# Swapping residues in an antibody against ATG12

A loop glutamine, able to both give and take hydrogen bonds, marked this site on the ubiquitin-like protein ATG12 from Ascidiacea. The binder was an antibody Fv. All structures were computed, and binding changes reflect predictions about each interface rather than measurements.

Target sequence: EDAKTEDDRPTKVDVLLRPAGDAPILKKKKWQVDSAKTVEWVVGFLRKLLKCEDSDSLFLYVNQAFAPSPDRDIGSLYECFGSDEKLVLHYAKTQAWG

Starting binder: VH: QVQLQESGPGLVKPSETLSLTCTVSGGSISISNEFWGWIRQPPGKGLEWIGSIHGDGTTTYNPSLKSRVTISVDTSKNQFSLKMNSMTAADTAVYYCARIGFLPLKKKGPPPVLVLDYWGQGTLVTVSS VL: QSALTQPPSVSGAPGQRVAISCTGSSAGSGYSNYVHWYQQLPRTAPKLLIYGNSERPSGVPDRFSGSQSGTSASLVITGLQPEDEADYFCQSVEIRNAARVFGTGTKVTVL

Structure prediction before any mutation:
């Protein structure tokens, strides 16, 4: 009765991607992402935008506190951590760090 | 070496607003891209996380305090600040600012962890009429 | 409020071994896989002692070690020294709220 189905989620989520650590700044920071996409998908998308080499590791962080599981969907993150109609994620890159 | 120093009044009247500032030296809030936090400790008691901020202005707060806390940043002064409304005697505590740094693990693969790796010396705030 | 439970105090003579547990809620779930430890010497700010369950920052003696198993973490001090007399706090992240949670704290007394 109080359980939400996936049909109650927005089909797209406004995601604000901000750099953390020594990660490079993106020209475009706000992206509309299908709610069914995963953290892993967003990392792959970011690797293309940042032109990451295979040896680079890229991570996302939620609420300045933890890195979510790669298989977690963006809609789920938005339900839990969204604010002001957006989901803020900070990305960090480590070179030579796996 | 990053250093943090809290400043603000040591005495606050009940129902009024606490305003504290943390000045960062030996590092830059806008360049280093770490997170910056506030923590408190009532005398003789444990530690309580209040919230944190990034140089881009994004904040996160302890849910139990969120309704009366605001954290802000002034990158031009290399400072971040805490405001806490509706202070009561229960809010008497030492208030600390701290850096939340990205610390890598020896094991390859896992993401760096976010830890409070540098702390200010703390400032006692007493709530009393 | 979820709390990480620690014994209020432990004690040992110089040279002895003491262990401090850090236990989650009775259900034992909902926290990050990583526990961090802070040492607070009398009348000073906390200092990072152990991070990521078992990593020692530069400058922390190897007599301090940390581990994590199931829903419990442990900080062990071997070769206890008088300067180890302090309060020790564990810390993790409660995932559902993305909230930093400190343990209840343990006072270590050196006899």

Residues are numbered sequentially along each chain. H: and L: mark the binder's heavy and light chains; unprefixed residues, such as that glutamine, Q64, are the target's. Each mutant was built on and compared with the best design so far, called the reference.

## 1. Positions H:52 and H:109

The swaps were S to R at position H:52, which hydrogen-bonded to Q64, and G to H at position H:109, which grazed F59. The mutant's predicted binding fell far below the reference's. No reliable pose emerged. Arginine may have been too large beside Q64, though the histidine could also have contributed.

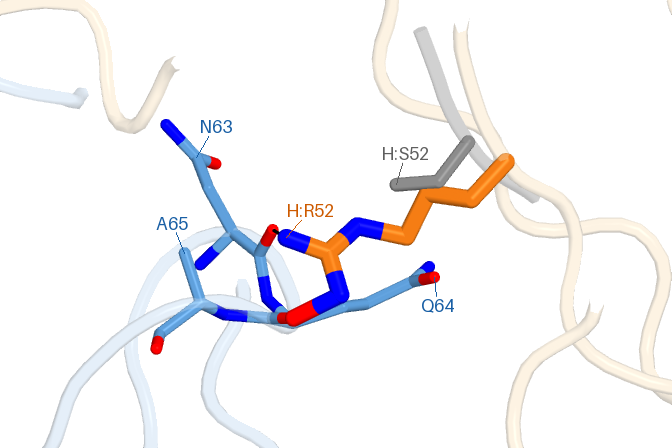
S to R at position H:52 near N63, Q64 and A65, with the old side chain gray, the new one orange and target residues blue. Here and below, any dashes link polar atoms that lie close in one sampled model; only those that persist from model to model count as bonds in the text.

## 2. Positions H:33 and H:109

N to Q at position H:33 accompanied G to N at position H:109. H:N33 had packed against A20 and G21, hydrogen-bonding to the G21 backbone through both side chain and backbone; H:G109 had brushed F59. Introducing the pair was predicted to leave binding about the same. H:Q33 kept the packing and backbone bond, suggesting that the lost side-chain bond was dispensable. H:N109 stayed peripheral.

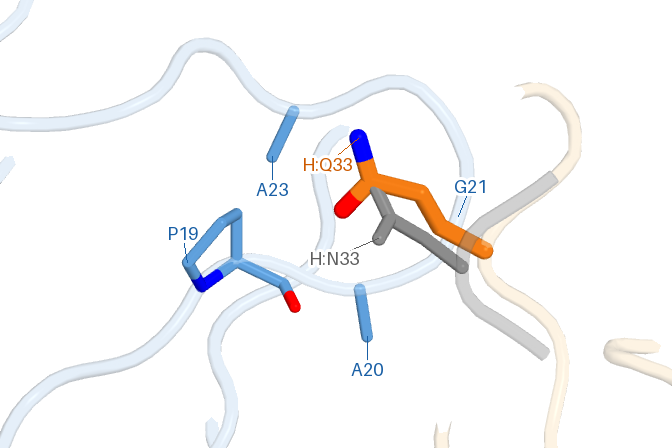
N to Q at position H:33, near A20 and G21.

## 3. Positions H:112 and L:95

This mutant combined P to A at position H:112 with I to F at position L:95. The proline had touched F59 and T94 and bonded to Y61 through its backbone; the isoleucine had met F66. In modelled binding, the mutant was far inferior to the reference. L:F95 still met F66, but H:A112 retained only F59, and H:T58 lost its side-chain bond to Q64. Proline's rigidity may have kept CDR-H3 aligned with Y61.

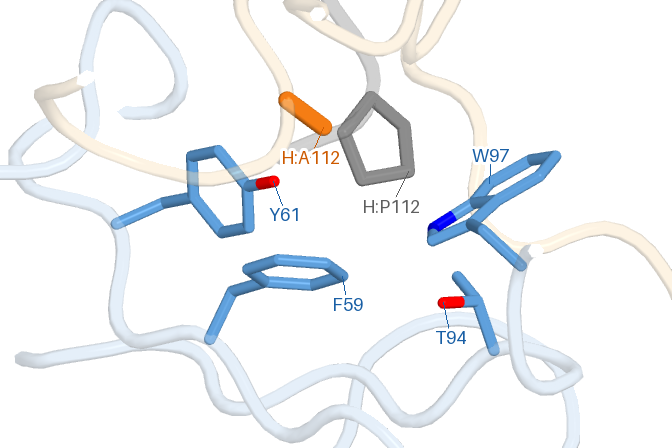
P to A at position H:112, near F59, Y61, T94 and W97.

## 4. Positions H:56 and H:105

D to N at position H:56 came with L to G at position H:105. The aspartate had formed a salt bridge with R18 and a hydrogen bond with H90; the leucine had skimmed W97. When these entered the reference, predicted binding was greatly weakened. No dependable pose remained. Neutral asparagine cannot form that salt bridge, a plausible cause, although glycine might also have loosened CDR-H3.

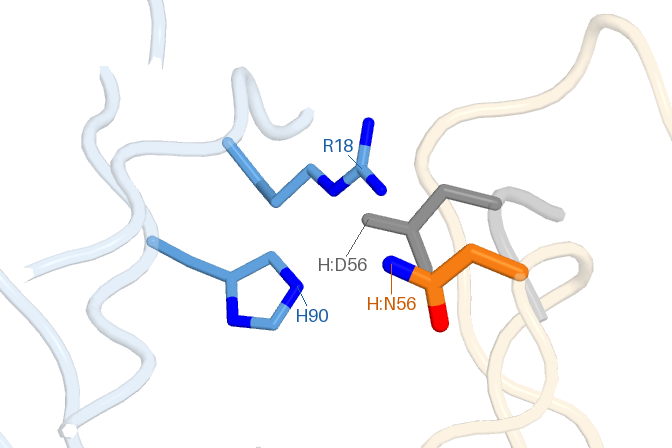
D to N at position H:56, near R18 and H90.

## 5. Positions H:60 and L:100

The swaps were T to S at position H:60, which rested against N63 and Q64, and R to W at position L:100, which hydrogen-bonded to the Q64 backbone. The verdict was that they made the binder bind better in the prediction, and this mutant became the reference. H:S60 touched N63 and bonded to its backbone, while L:W100 and L:V93 packed against A65. A smaller polar side chain and added nonpolar cover probably suited this loop, though their shares were not separated.

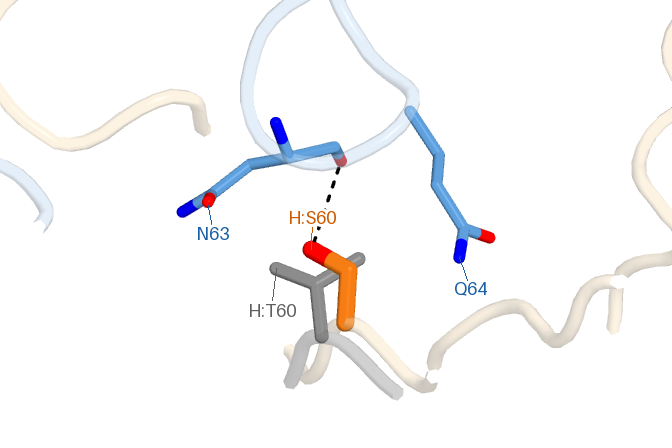
T to S at position H:60, near N63 and Q64.

## 6. Positions H:32 and H:33

S to N at position H:32 joined N to K at position H:33. The serine had grazed G21, while the asparagine had packed against A20 and G21 and bonded to the latter. The pair appeared to improve predicted binding and was carried into the reference.

H:N32 packed against P19, paired backbones with G21 and D22, and hydrogen-bonded to the A23 backbone. H:K33 kept only the backbone bond to G21. H:I31 reached I25, H:H54 reached A20, and H:T58 reached R18. CDR-H1 seemed to fit the loop's exposed backbone more closely, and lysine may have complemented the acidic D22.

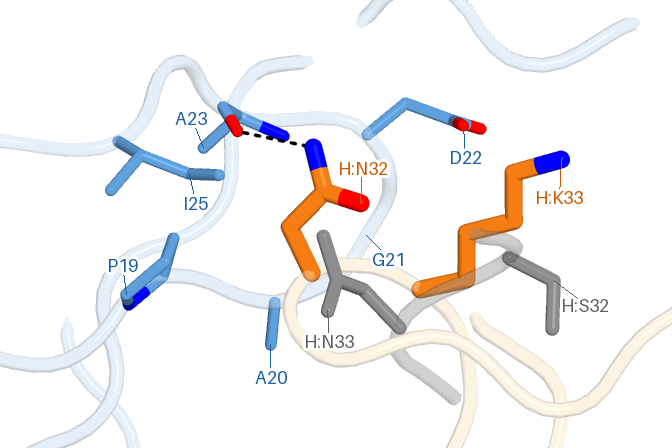
S to N at position H:32 and N to K at position H:33, beside P19 through A23 and I25.

## 7. Positions H:33 and H:54

K to E at position H:33 was paired with H to D at position H:54. The lysine's backbone had bonded to G21; the histidine had bonded to the P19 backbone and touched A20 and H90. The mutant underperformed the reference in computed binding. H:E33 kept its bond but put negative charge near D22. H:D54 bonded only to H90, and H:D56 lost its own H90 bond. Repulsion and lost ring packing were both plausible causes.

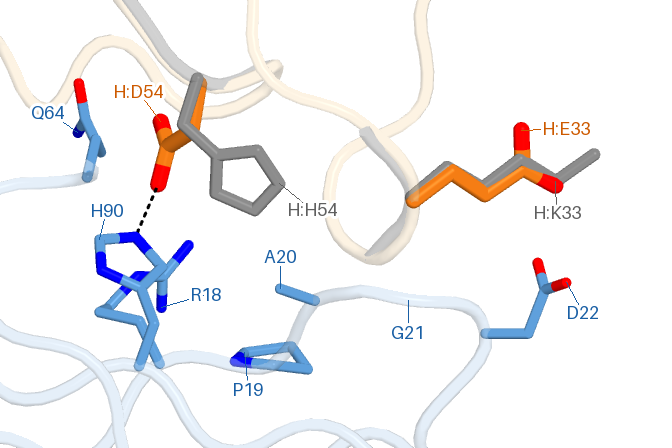
K to E at position H:33 and H to D at position H:54, near P19, D22 and H90.

## 8. Positions H:35 and H:56

The swaps were F to L at position H:35, which contacted A20, Q64 and H90, and D to S at position H:56, the salt-bridge partner of R18. Introducing them was predicted to lower binding sharply. H:L35 reached only Q64, H:S56 offered R18 hydrogen bonds without charge, and CDR-H1 lost contacts with P19 and I25. The smaller residues probably left the area around H90 poorly filled.

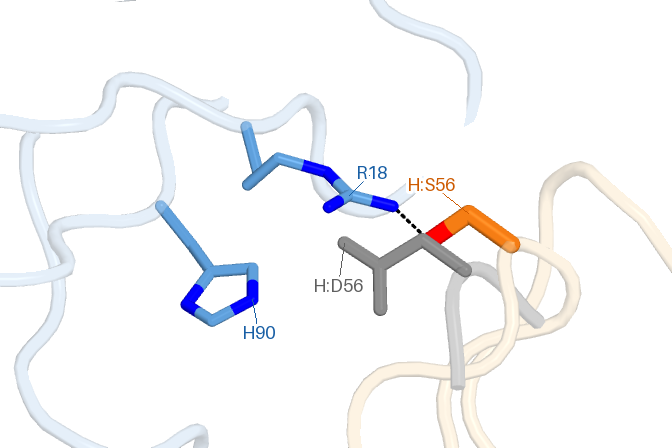
D to S at position H:56, near R18 and H90.

## 9. Positions H:104 and L:93

P to F at position H:104, by then without a lasting target contact, came with V to E at position L:93, which lay against A65 and F66. For modelled binding, the swaps left the mutant inferior to the reference. H:F104 picked up T94, but L:E93 only brushed A65. A carboxylate was likely a poor match for this nonpolar patch.

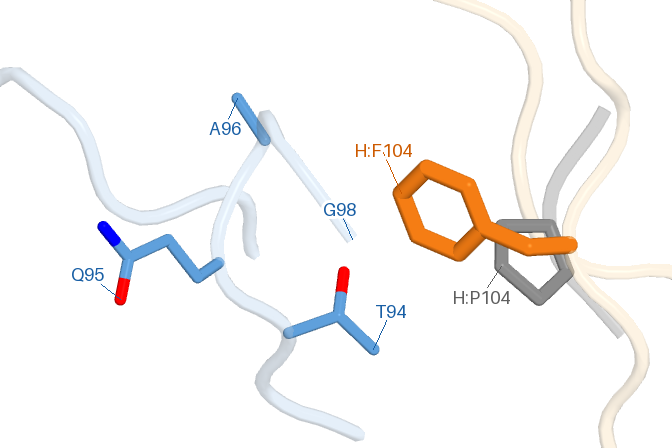
P to F at position H:104, near T94, Q95, A96 and G98.

## 10. Positions H:114 and L:100

This mutant carried L to I at position H:114, which touched Y61, Q64 and A65, and W to F at position L:100, which covered A65. With both in the reference, predicted binding was weakened. L:F100 still covered A65, but H:I114 missed Q64, and H:S52 and H:I53 lost their bonds to it. Altered branching or a smaller ring may have disturbed the seating of Q64.

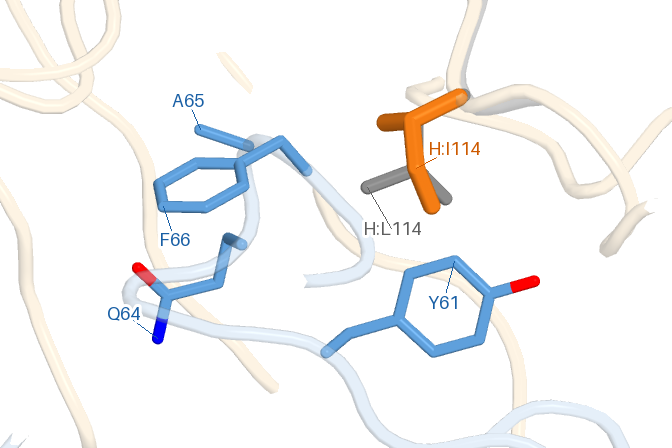
L to I at position H:114, near Y61, Q64, A65 and F66.

## 11. Positions H:53 and H:110

I to Y at position H:53, whose backbone bonded to Q64, accompanied P to Y at position H:110, which skimmed F59. The forecast for this mutant was far worse binding. Both tyrosines kept those interactions, while H:I31 left I25 and H:T58 left R18. These modest changes did not explain so large a drop.

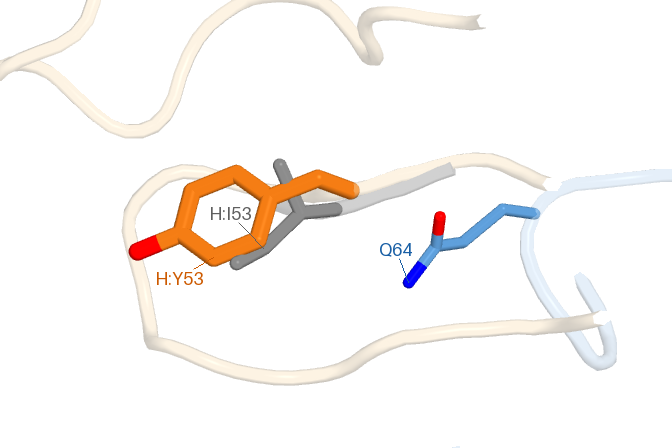
I to Y at position H:53, near Q64.

## 12. Positions L:96 and L:98

The swaps were R to F at position L:96, which grazed F81, and A to L at position L:98, which sat against N63, F66 and F81. They appeared to impair predicted binding. L:F96 made no stable contact, L:L98 found no new partners, and L:V93 lost F66. The extra bulk may have displaced CDR-L3.

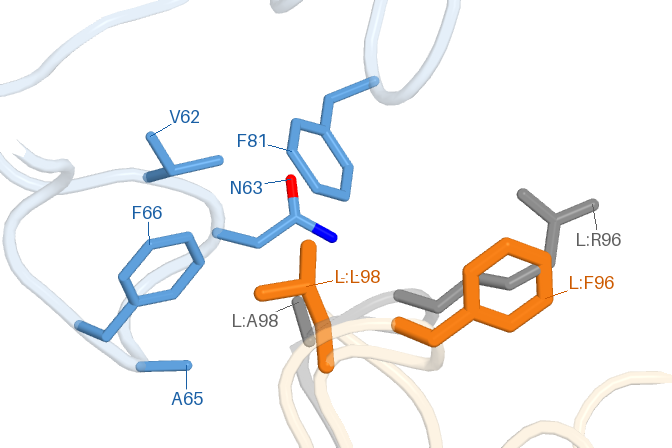
R to F at position L:96 and A to L at position L:98, near N63, F66 and F81.

## 13. Positions H:32 and L:96

N to M at position H:32 was combined with R to K at position L:96. The asparagine had touched P19 and bonded along G21 to A23; the arginine had brushed F81. The mutant's computed binding trailed the reference's. L:K96 behaved much like arginine, but H:M32 only skimmed the loop, without those bonds, and H:I31 lost I25. A short polar amide probably suited the exposed backbone better.

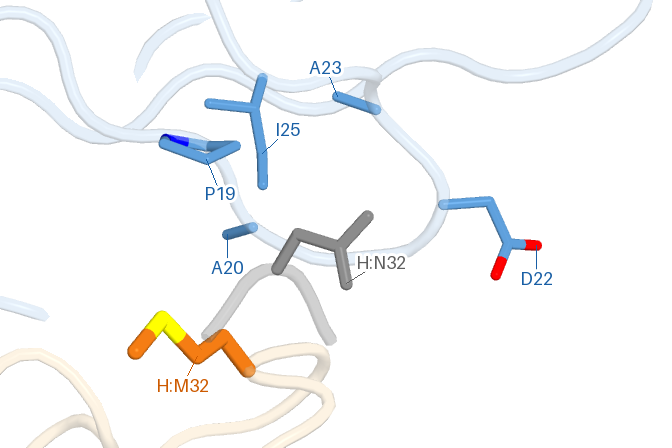
N to M at position H:32, near P19, A20, D22 and A23.

## 14. Positions H:52 and L:95

S to T at position H:52, which bonded to Q64, came with I to F at position L:95, which contacted F66. Introducing them was predicted to leave binding roughly intact, and the reference stood. L:F95 kept F66, and H:T52 packed against Q64 instead of bonding. H:I53 and H:T58 each lost a bond to Q64, while H:S60 gained one, perhaps compensating. The tolerance of L:F95 here pointed toward H:A112 as the problem in mutant 3.

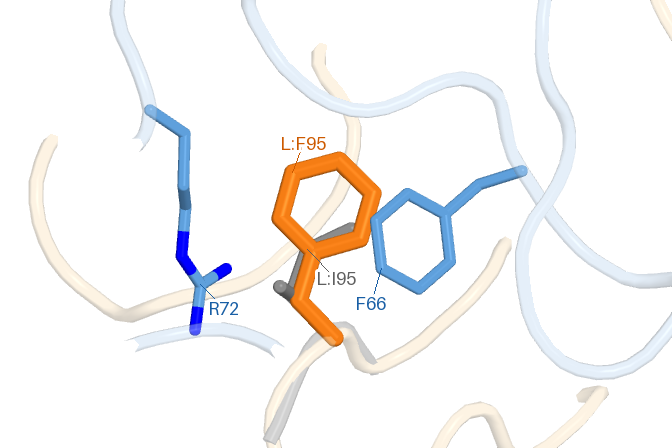
I to F at position L:95, near F66 and R72.

## 15. Positions H:56 and H:112

The swaps were D to N at position H:56, which engaged R18 and H90, and P to R at position H:112, which engaged F59 and Y61. In predicted binding, the mutant was far inferior to the reference. No trustworthy pose was found. Losing either the charge or the rigid ring might have sufficed, since every mutant altering either position had fared similarly.

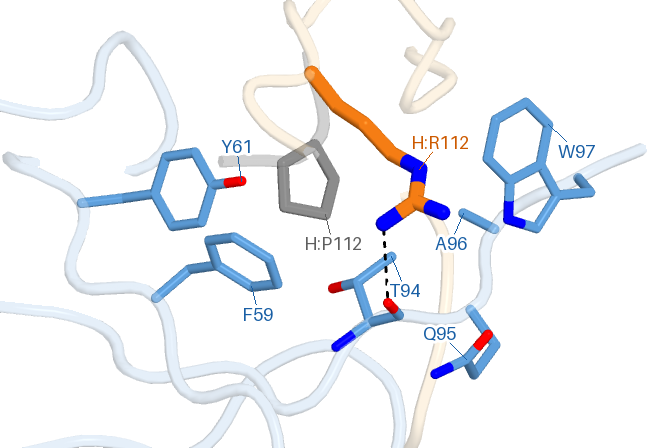
P to R at position H:112, near F59, Y61 and T94.

## 16. Positions H:35 and L:93

F to Q at position H:35, which touched A20, Q64 and H90, joined V to F at position L:93, which touched A65 and F66. When these entered the reference, modelled binding was greatly weakened. L:F93 kept both partners. H:Q35 bonded to the Q64 backbone but lost A20 and H90, and H:S52 and H:I53 released Q64. As with leucine, the missing aromatic ring was a likely cause.

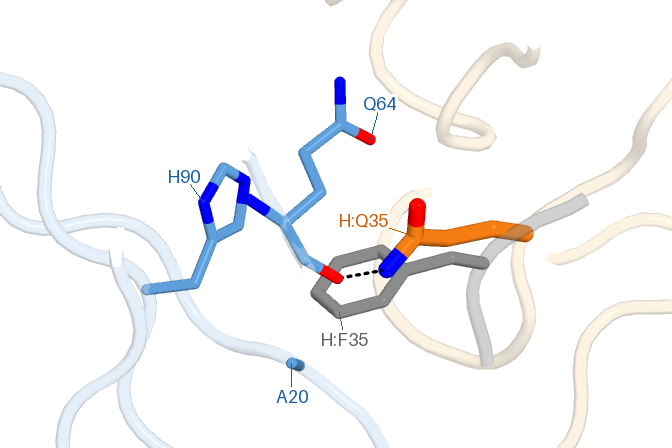
F to Q at position H:35, near A20, Q64 and H90.

## The resulting design

Mutant 6 was the best overall, carrying H:N32, H:K33, H:S60 and L:W100. Its interface was confidently modelled, and its predicted binding far exceeded the starting design's.

Final binder: VH: QVQLQESGPGLVKPSETLSLTCTVSGGSISINKEFWGWIRQPPGKGLEWIGSIHGDGTTSYNPSLKSRVTISVDTSKNQFSLKMNSMTAADTAVYYCARIGFLPLKKKGPPPVLVLDYWGQGTLVTVSS VL: QSALTQPPSVSGAPGQRVAISCTGSSAGSGYSNYVHWYQQLPRTAPKLLIYGNSERPSGVPDRFSGSQSGTSASLVITGLQPEDEADYFCQSVEIRNAAWVFGTGTKVTVL

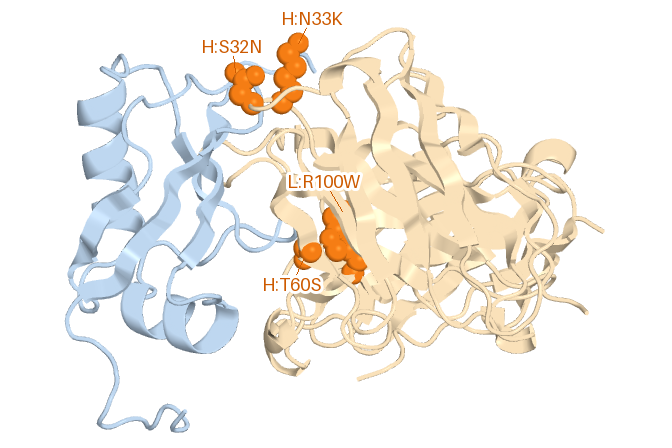
The final complex, with the target pale blue, the binder pale orange and side chains differing from the start as orange spheres.

## What the predictions favored

Because swaps came in pairs, individual preferences remained inferences. Around Q64, the predictions favored small hydroxyl side chains at H:52, H:58 and H:60, with leucine at H:114. The R18 and H90 region suited aspartate at H:56 and rings at H:35 and H:54. The backbone from P19 to A23 suited asparagine at H:32, with lysine beside it at H:33.

Elsewhere, the favored contacts were largely nonpolar: proline at H:112 against F59 and Y61, and L:V93, L:W100 and isoleucine or phenylalanine at L:95 over A65 and F66. Changes to avoid were neutralizing H:56, removing the H:35 or H:112 ring, placing acids at H:33 or L:93, and adding much bulk at H:52, H:53 or L:98.